# Exploring a minibinder's interface with an ASCH domain protein

The starting design is an 87-residue helical minibinder, and its target is an ASCH domain-containing protein.

Target sequence: MKGLLIRSPWIDLILEGKKTWEIRGSNTKKRGRIGLIKSGSGIVYGTVNIVESKELTLDEYKNGSHLHCVSSEDTIQLPYKKTYAWVLDNPIIYDTPIPYQHPMGAVIWVDLSKALNIK

Starting binder: QLSYDEMMENAIDVMALVALDNGLADEVEMFPYSSTMEELMSAVTKRILEILKEKGVSLEKFKKMISEYFSESEMKIVIKKFKEALQ

Helix 1 of the binder supplies much of the interface. Its E9 and D13 form salt bridges with target R7 and R24, while N10, I12, L17 and D21 rest against target Y80, V107, W86 and K29, respectively. The end of helix 3 and the following loop meet the target around K81, K82 and Y84.

Nothing here is measured in a lab: all structures and outcomes are computed predictions. Each mutant is built on, and compared with, the best design so far, called the parent.

## L2A/M37R

Binder L2, in the opening loop, lies against target Y80, and M37 in helix 2 grazes target R7. Where L2A/M37R is made, predicted affinity slips, so the parent stays.

The model cannot place this mutant reliably. Alanine may cover too little of Y80, or the new arginine may repel R7.

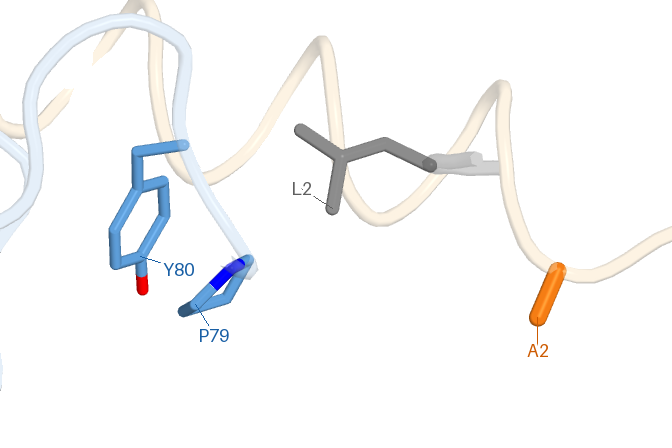
L2A near target P79 and Y80, with the mutant overlaid on the parent's pose, the old side chain gray, the new one orange and target residues blue. Throughout, dashed lines are the polar contacts of just the one model drawn; some don't hold up in repeat predictions, and the text doesn't count them.

## D13Y/E68W

Binder D13 pairs with target R24 and touches I108, while E68 in helix 3 pairs with target K82. Consider D13Y/E68W, which is predicted to worsen binding.

No dependable pose emerges, and both edits are dropped. Trading acids for bulky aromatics plausibly costs the salt bridges, though either edit could dominate.

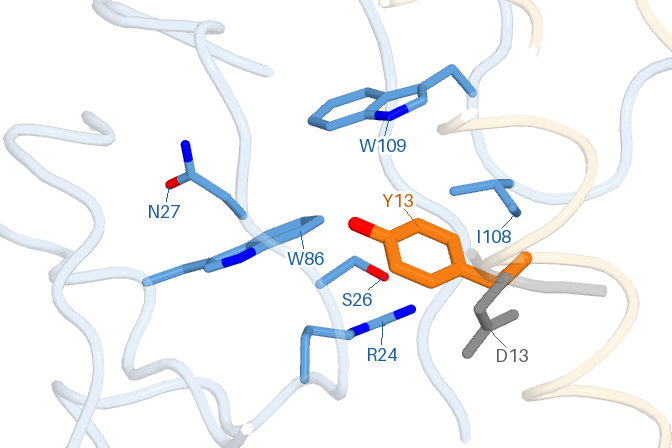
D13Y among target residues including R24, W86 and I108.

## D21P/E29H

Binder D21 in helix 1 leans on target K29, and loop residue E29 skims the target loop from P103 to A106. Per the model, binding after D21P/E29H moves downward from the parent's level.

The mutant's placement is uncertain, and it is set aside. Proline lacks a backbone NH and could distort helix 1, but the histidine may also contribute.

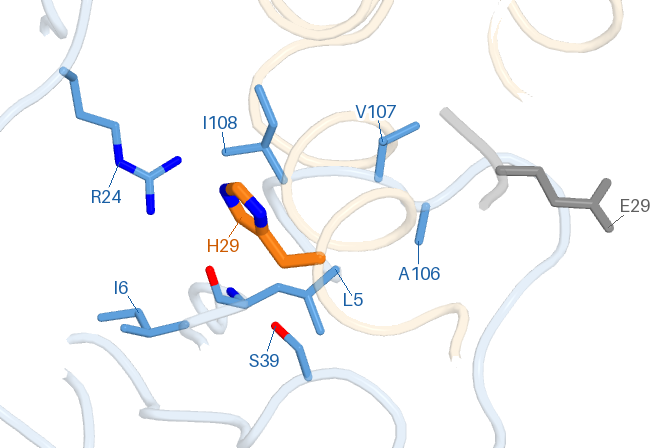
E29H overlaid on the parent's pose, with target residues including A106, V107 and I108.

## N10Y/Y69Q

Binder N10 in helix 1 touches target Y80, and Y69 in helix 3 nestles against target S26, K82 and Y84. With N10Y/Y69Q, modelled affinity falls, and the parent stands.

The new contacts cannot be read with confidence. Glutamine may be a poor substitute for a broad aromatic face, or tyrosine may crowd position 10.

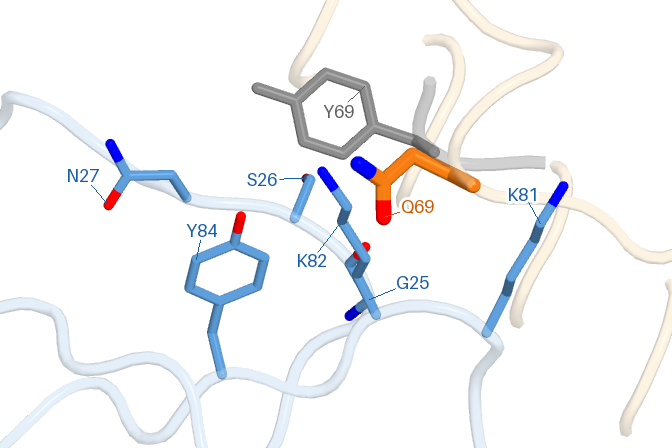
Y69Q with target residues including S26, K82 and Y84.

## Q1T/E29T

Both binder residues sit in loops and make only glancing contact, Q1 with target Q77 and E29 with target P103 through A106. Consider Q1T/E29T, which leaves predicted binding about the same.

T1 still brushes Q77, T29 brushes G105 and A106, and binder D26 gains a backbone hydrogen bond to target K2. The edited side chains probably contribute little in this setting, and neither edit is kept.

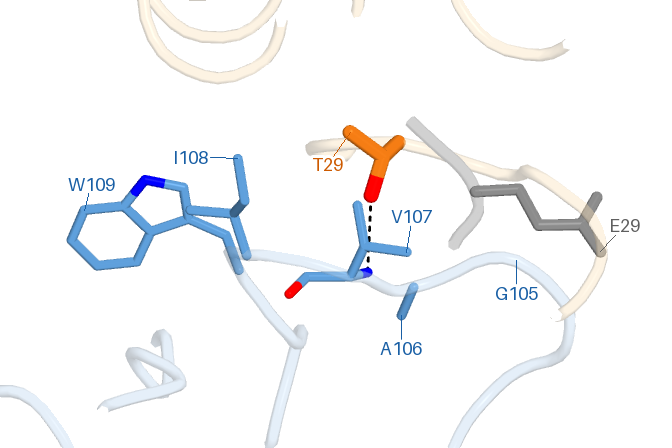
E29T beside target G105 through W109, with the parent overlaid on the new pose.

## D21Q/S67D

Binder D21 rests on target K29, while S67 in helix 3 only just reaches target K81. Computed binding after D21Q/S67D moves downward, leaving the parent in place.

There is no trustworthy pose to inspect. Removing a negative charge near K29 is a possible cause, but its effect cannot be separated from that of S67D.

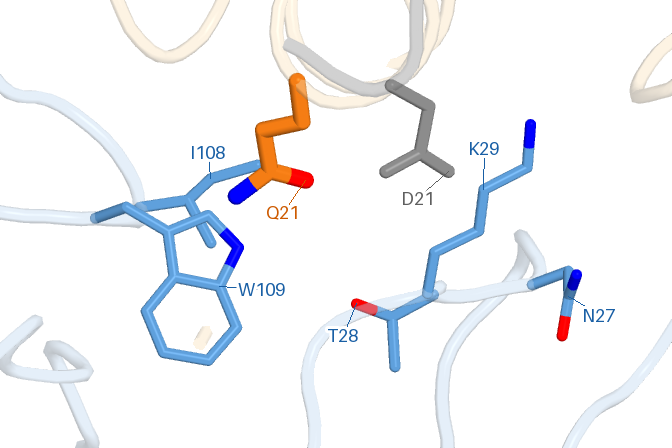
D21Q overlaid on the parent's pose, with target residues including T28, K29 and W109.

## L17Q

Binder L17, in helix 1, sits against target W86 and I108. Where L17Q is made, predicted affinity climbs, and this mutant becomes the parent.

Q17 hydrogen bonds to target T28 and W109 while pressing against T28 and W86. Binder V14 also gains contact with target S26. Although the site looks hydrophobic, it offers polar partners that leucine's side chain cannot use, which likely explains the advantage of an amide.

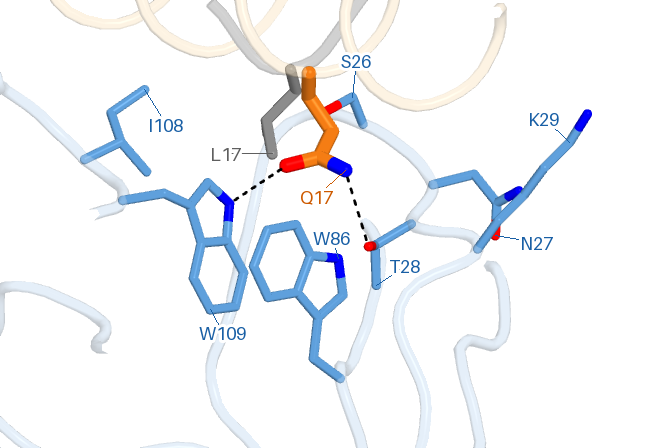
L17Q surrounded by target residues including T28, W86, I108 and W109.

## N10W

Binder N10 is a compact polar residue in helix 1, lying against target Y80. Consider N10W, which is expected to weaken binding sharply.

The model finds no convincing arrangement, and the edit is discarded. A nearby tyrosine does not guarantee aromatic stacking, and there may simply be no room for tryptophan.

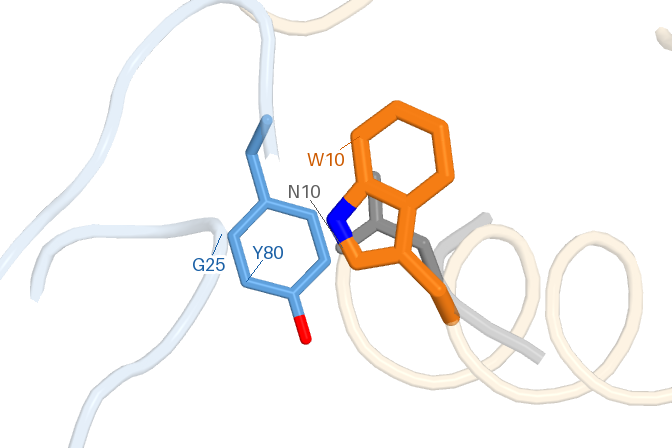
N10W beside target G25 and Y80.

## D26R

In the parent, binder loop residue D26 forms a salt bridge with target K2 but also lies near the like-charged target D111. Per the model, binding after D26R moves downward, so aspartate stays.

The resulting pose is unclear. Reversing the charge could ease repulsion from D111, but losing the attraction to K2 may cost more.

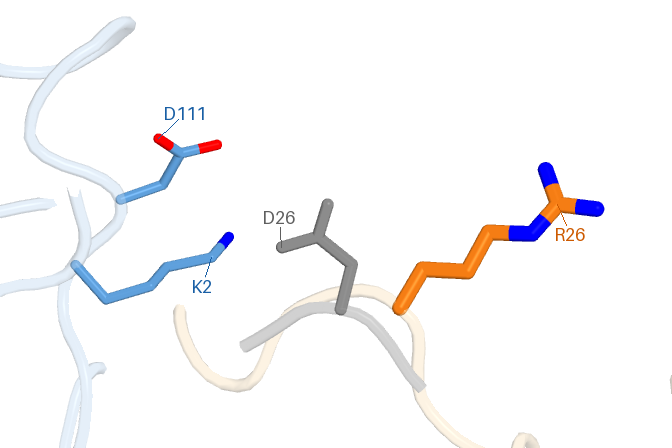
D26R with target K2 and D111.

## F70H

Binder F70, in the loop after helix 3, hydrogen bonds to target K81 through its backbone. With F70H, predicted affinity drops steeply, and the edit is rejected.

The complex can no longer be modelled with confidence. Histidine has the same backbone, so that bond alone does not explain the result. Perhaps a nonpolar side chain helps position the loop.

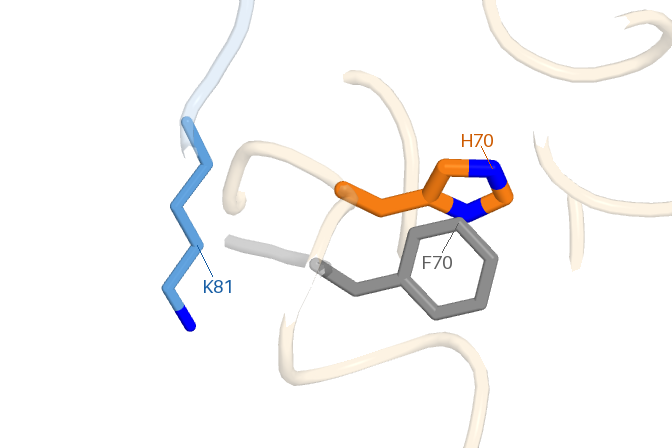
F70H next to target K81.

## F31L/F70W

Binder loop residue F31 lies on target G105, and F70 makes its backbone bond to target K81. Consider F31L/F70W, which greatly worsens predicted binding.

No reliable geometry results, and the parent is retained. Leucine may cover G105 less well than a flat ring does, or tryptophan may be too bulky at position 70.

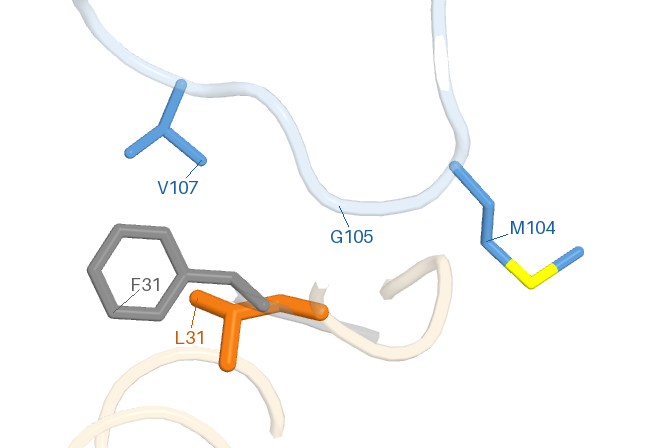
F31L overlaid on the parent's pose near target M104, G105 and V107.

## F70Y

This edit adds a hydroxyl to binder F70, whose backbone holds target K81. Modelled binding after F70Y moves downward, and the edit is not kept.

The backbone bond survives, but binder V14 loses contact with target S26, as does binder L20 with target W109. The added polar group may shift how the binder sits, with effects reaching helix 1.

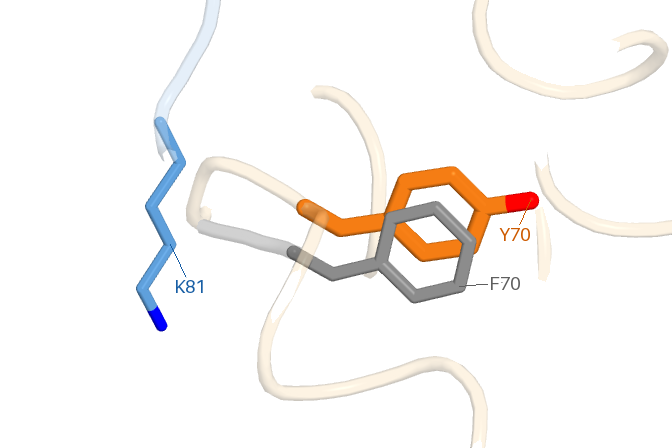
F70Y beside target K81.

## D13T/E68D

Binder D13 forms a salt bridge with target R24 and touches I108, while E68 both lies against and pairs with target K82. Where D13T/E68D is made, computed affinity slips, so the parent carries on.

The mutant's contacts are uncertain. Threonine removes the charge facing R24, and the shorter aspartate may struggle to reach K82. Either could account for the loss.

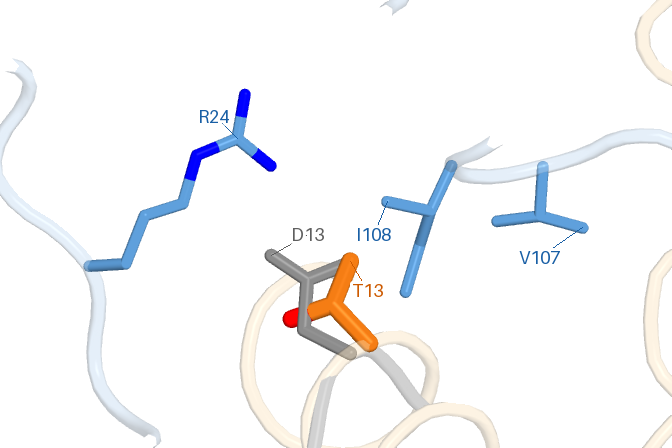
D13T with target R24, V107 and I108.

## M30V/S71T

Both positions lie in binder loops, where M30 has no consistent target contact and S71 grazes target K81. Consider M30V/S71T, which improves predicted binding by a large margin and becomes the parent.

V30 settles against target G105, and their backbones hydrogen bond. Binder V28 gains a similar link with target V107, and D26 gains a backbone bond to target K2. T71 still only brushes K81. Valine favors extended backbones and may help the loop align with the target, though a contribution from S71T cannot be excluded.

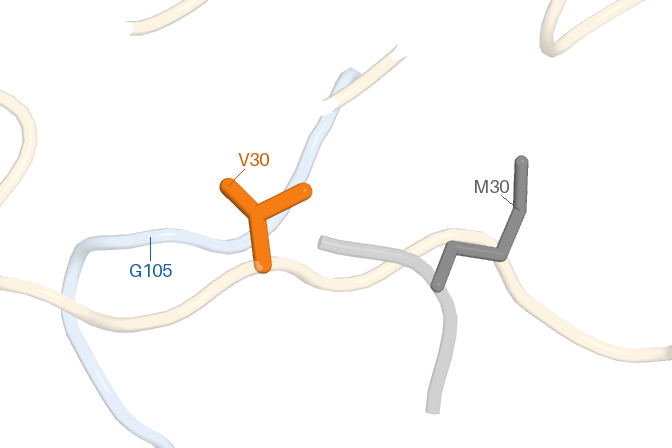
M30V at target G105, with the previous parent overlaid on the new pose.

## L40K/F70L

Binder L40 in helix 2 lightly touches target V107, and F70 bonds through its backbone to target K81. Per the model, binding after L40K/F70L moves upward, and both edits join the parent.

K40 remains marginal at V107, and L70 keeps the backbone bond. Binder S67 adds its own backbone bond to K81, while V14 loses contact with target S26. A smaller, still nonpolar residue at 70 may seat the loop better, but the gain belongs to the pair.

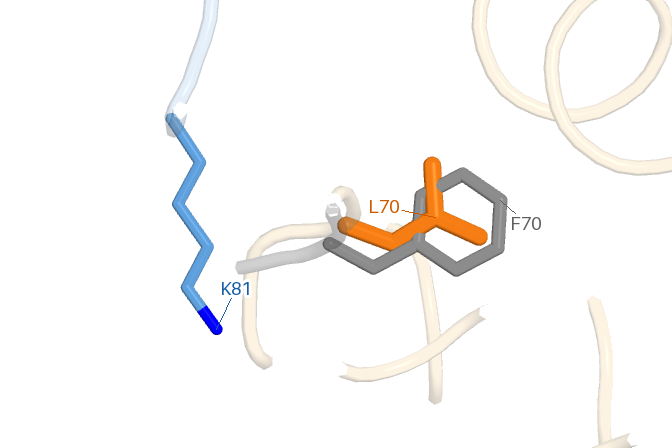
F70L alongside target K81.

## D13V/T71Y

Binder D13 pairs with target R24 and touches I108, and loop residue T71 now rests against target K81. With D13V/T71Y, predicted affinity falls sharply, and the parent is unchanged.

V13 still touches I108 but has no salt bridge, while Y71 contacts target Y80 and K81. Binder L2 loses Y80, and V28 loses its backbone bond with target V107. The missing charge is a likely cause, although Y71 may also displace L2.

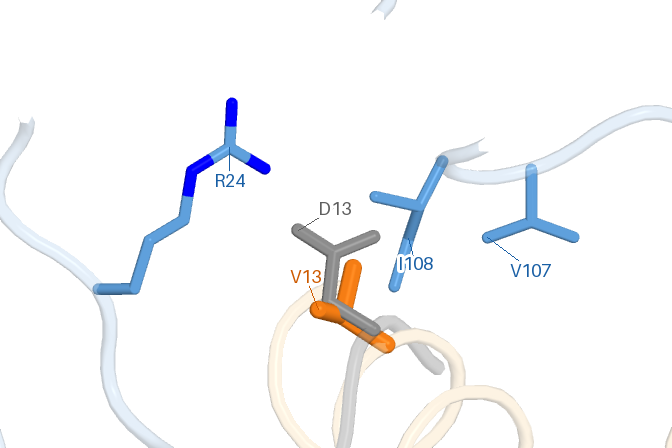
D13V facing target R24, V107 and I108.

## The best design: L17Q/M30V/L40K/F70L/S71T

The design carrying these edits is predicted to bind far better than the starting one, and its interface is modelled with confidence.

Final binder: QLSYDEMMENAIDVMAQVALDNGLADEVEVFPYSSTMEEKMSAVTKRILEILKEKGVSLEKFKKMISEYLTESEMKIVIKKFKEALQ

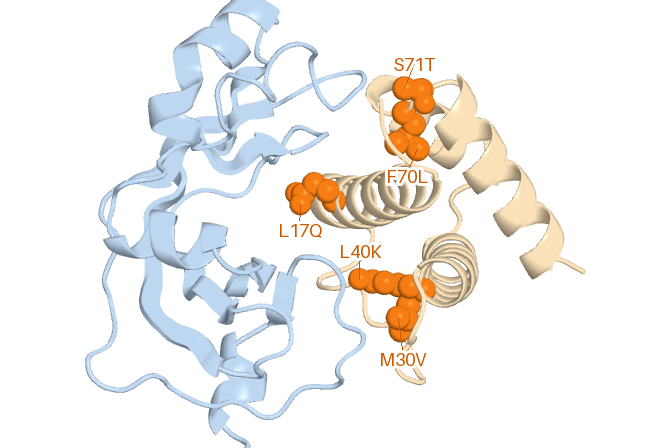
The whole final complex, with the target pale blue, the binder pale orange and side chains that differ from the start shown as orange spheres.

## What this target wants from a binder

Along binder helix 1, the predictions favor a mix of charge, hydrogen bonding and close fit. E9 and D13 meet target R7 and R24, and every mutant lacking D13 fares worse, though each carries a second edit. Glutamine at 17, reaching target T28 and W109, is the only gain traced to a single edit. Nonpolar I12 and A16 cover target V107, L20 covers W109, and D21 meets T28 and K29. At position 10, compact asparagine is preferred to a large aromatic.

In the following binder loop, the favored design pairs the backbones of V28 and V30 with target V107 and G105, suggesting a role for residues comfortable in an extended chain. Position 26, near target K2, does better as aspartate than as arginine.

Around target K81, K82 and Y84, the predictions favor keeping the binder's acidic E68 and aromatic Y69, although neither is tested alone. Binder positions 67 and 70 hold K81 through their backbones, yet the side chain at 70 still matters. Phenylalanine is compatible, as is leucine alongside L40K. Histidine and tyrosine are best avoided there, and tryptophan is suspect.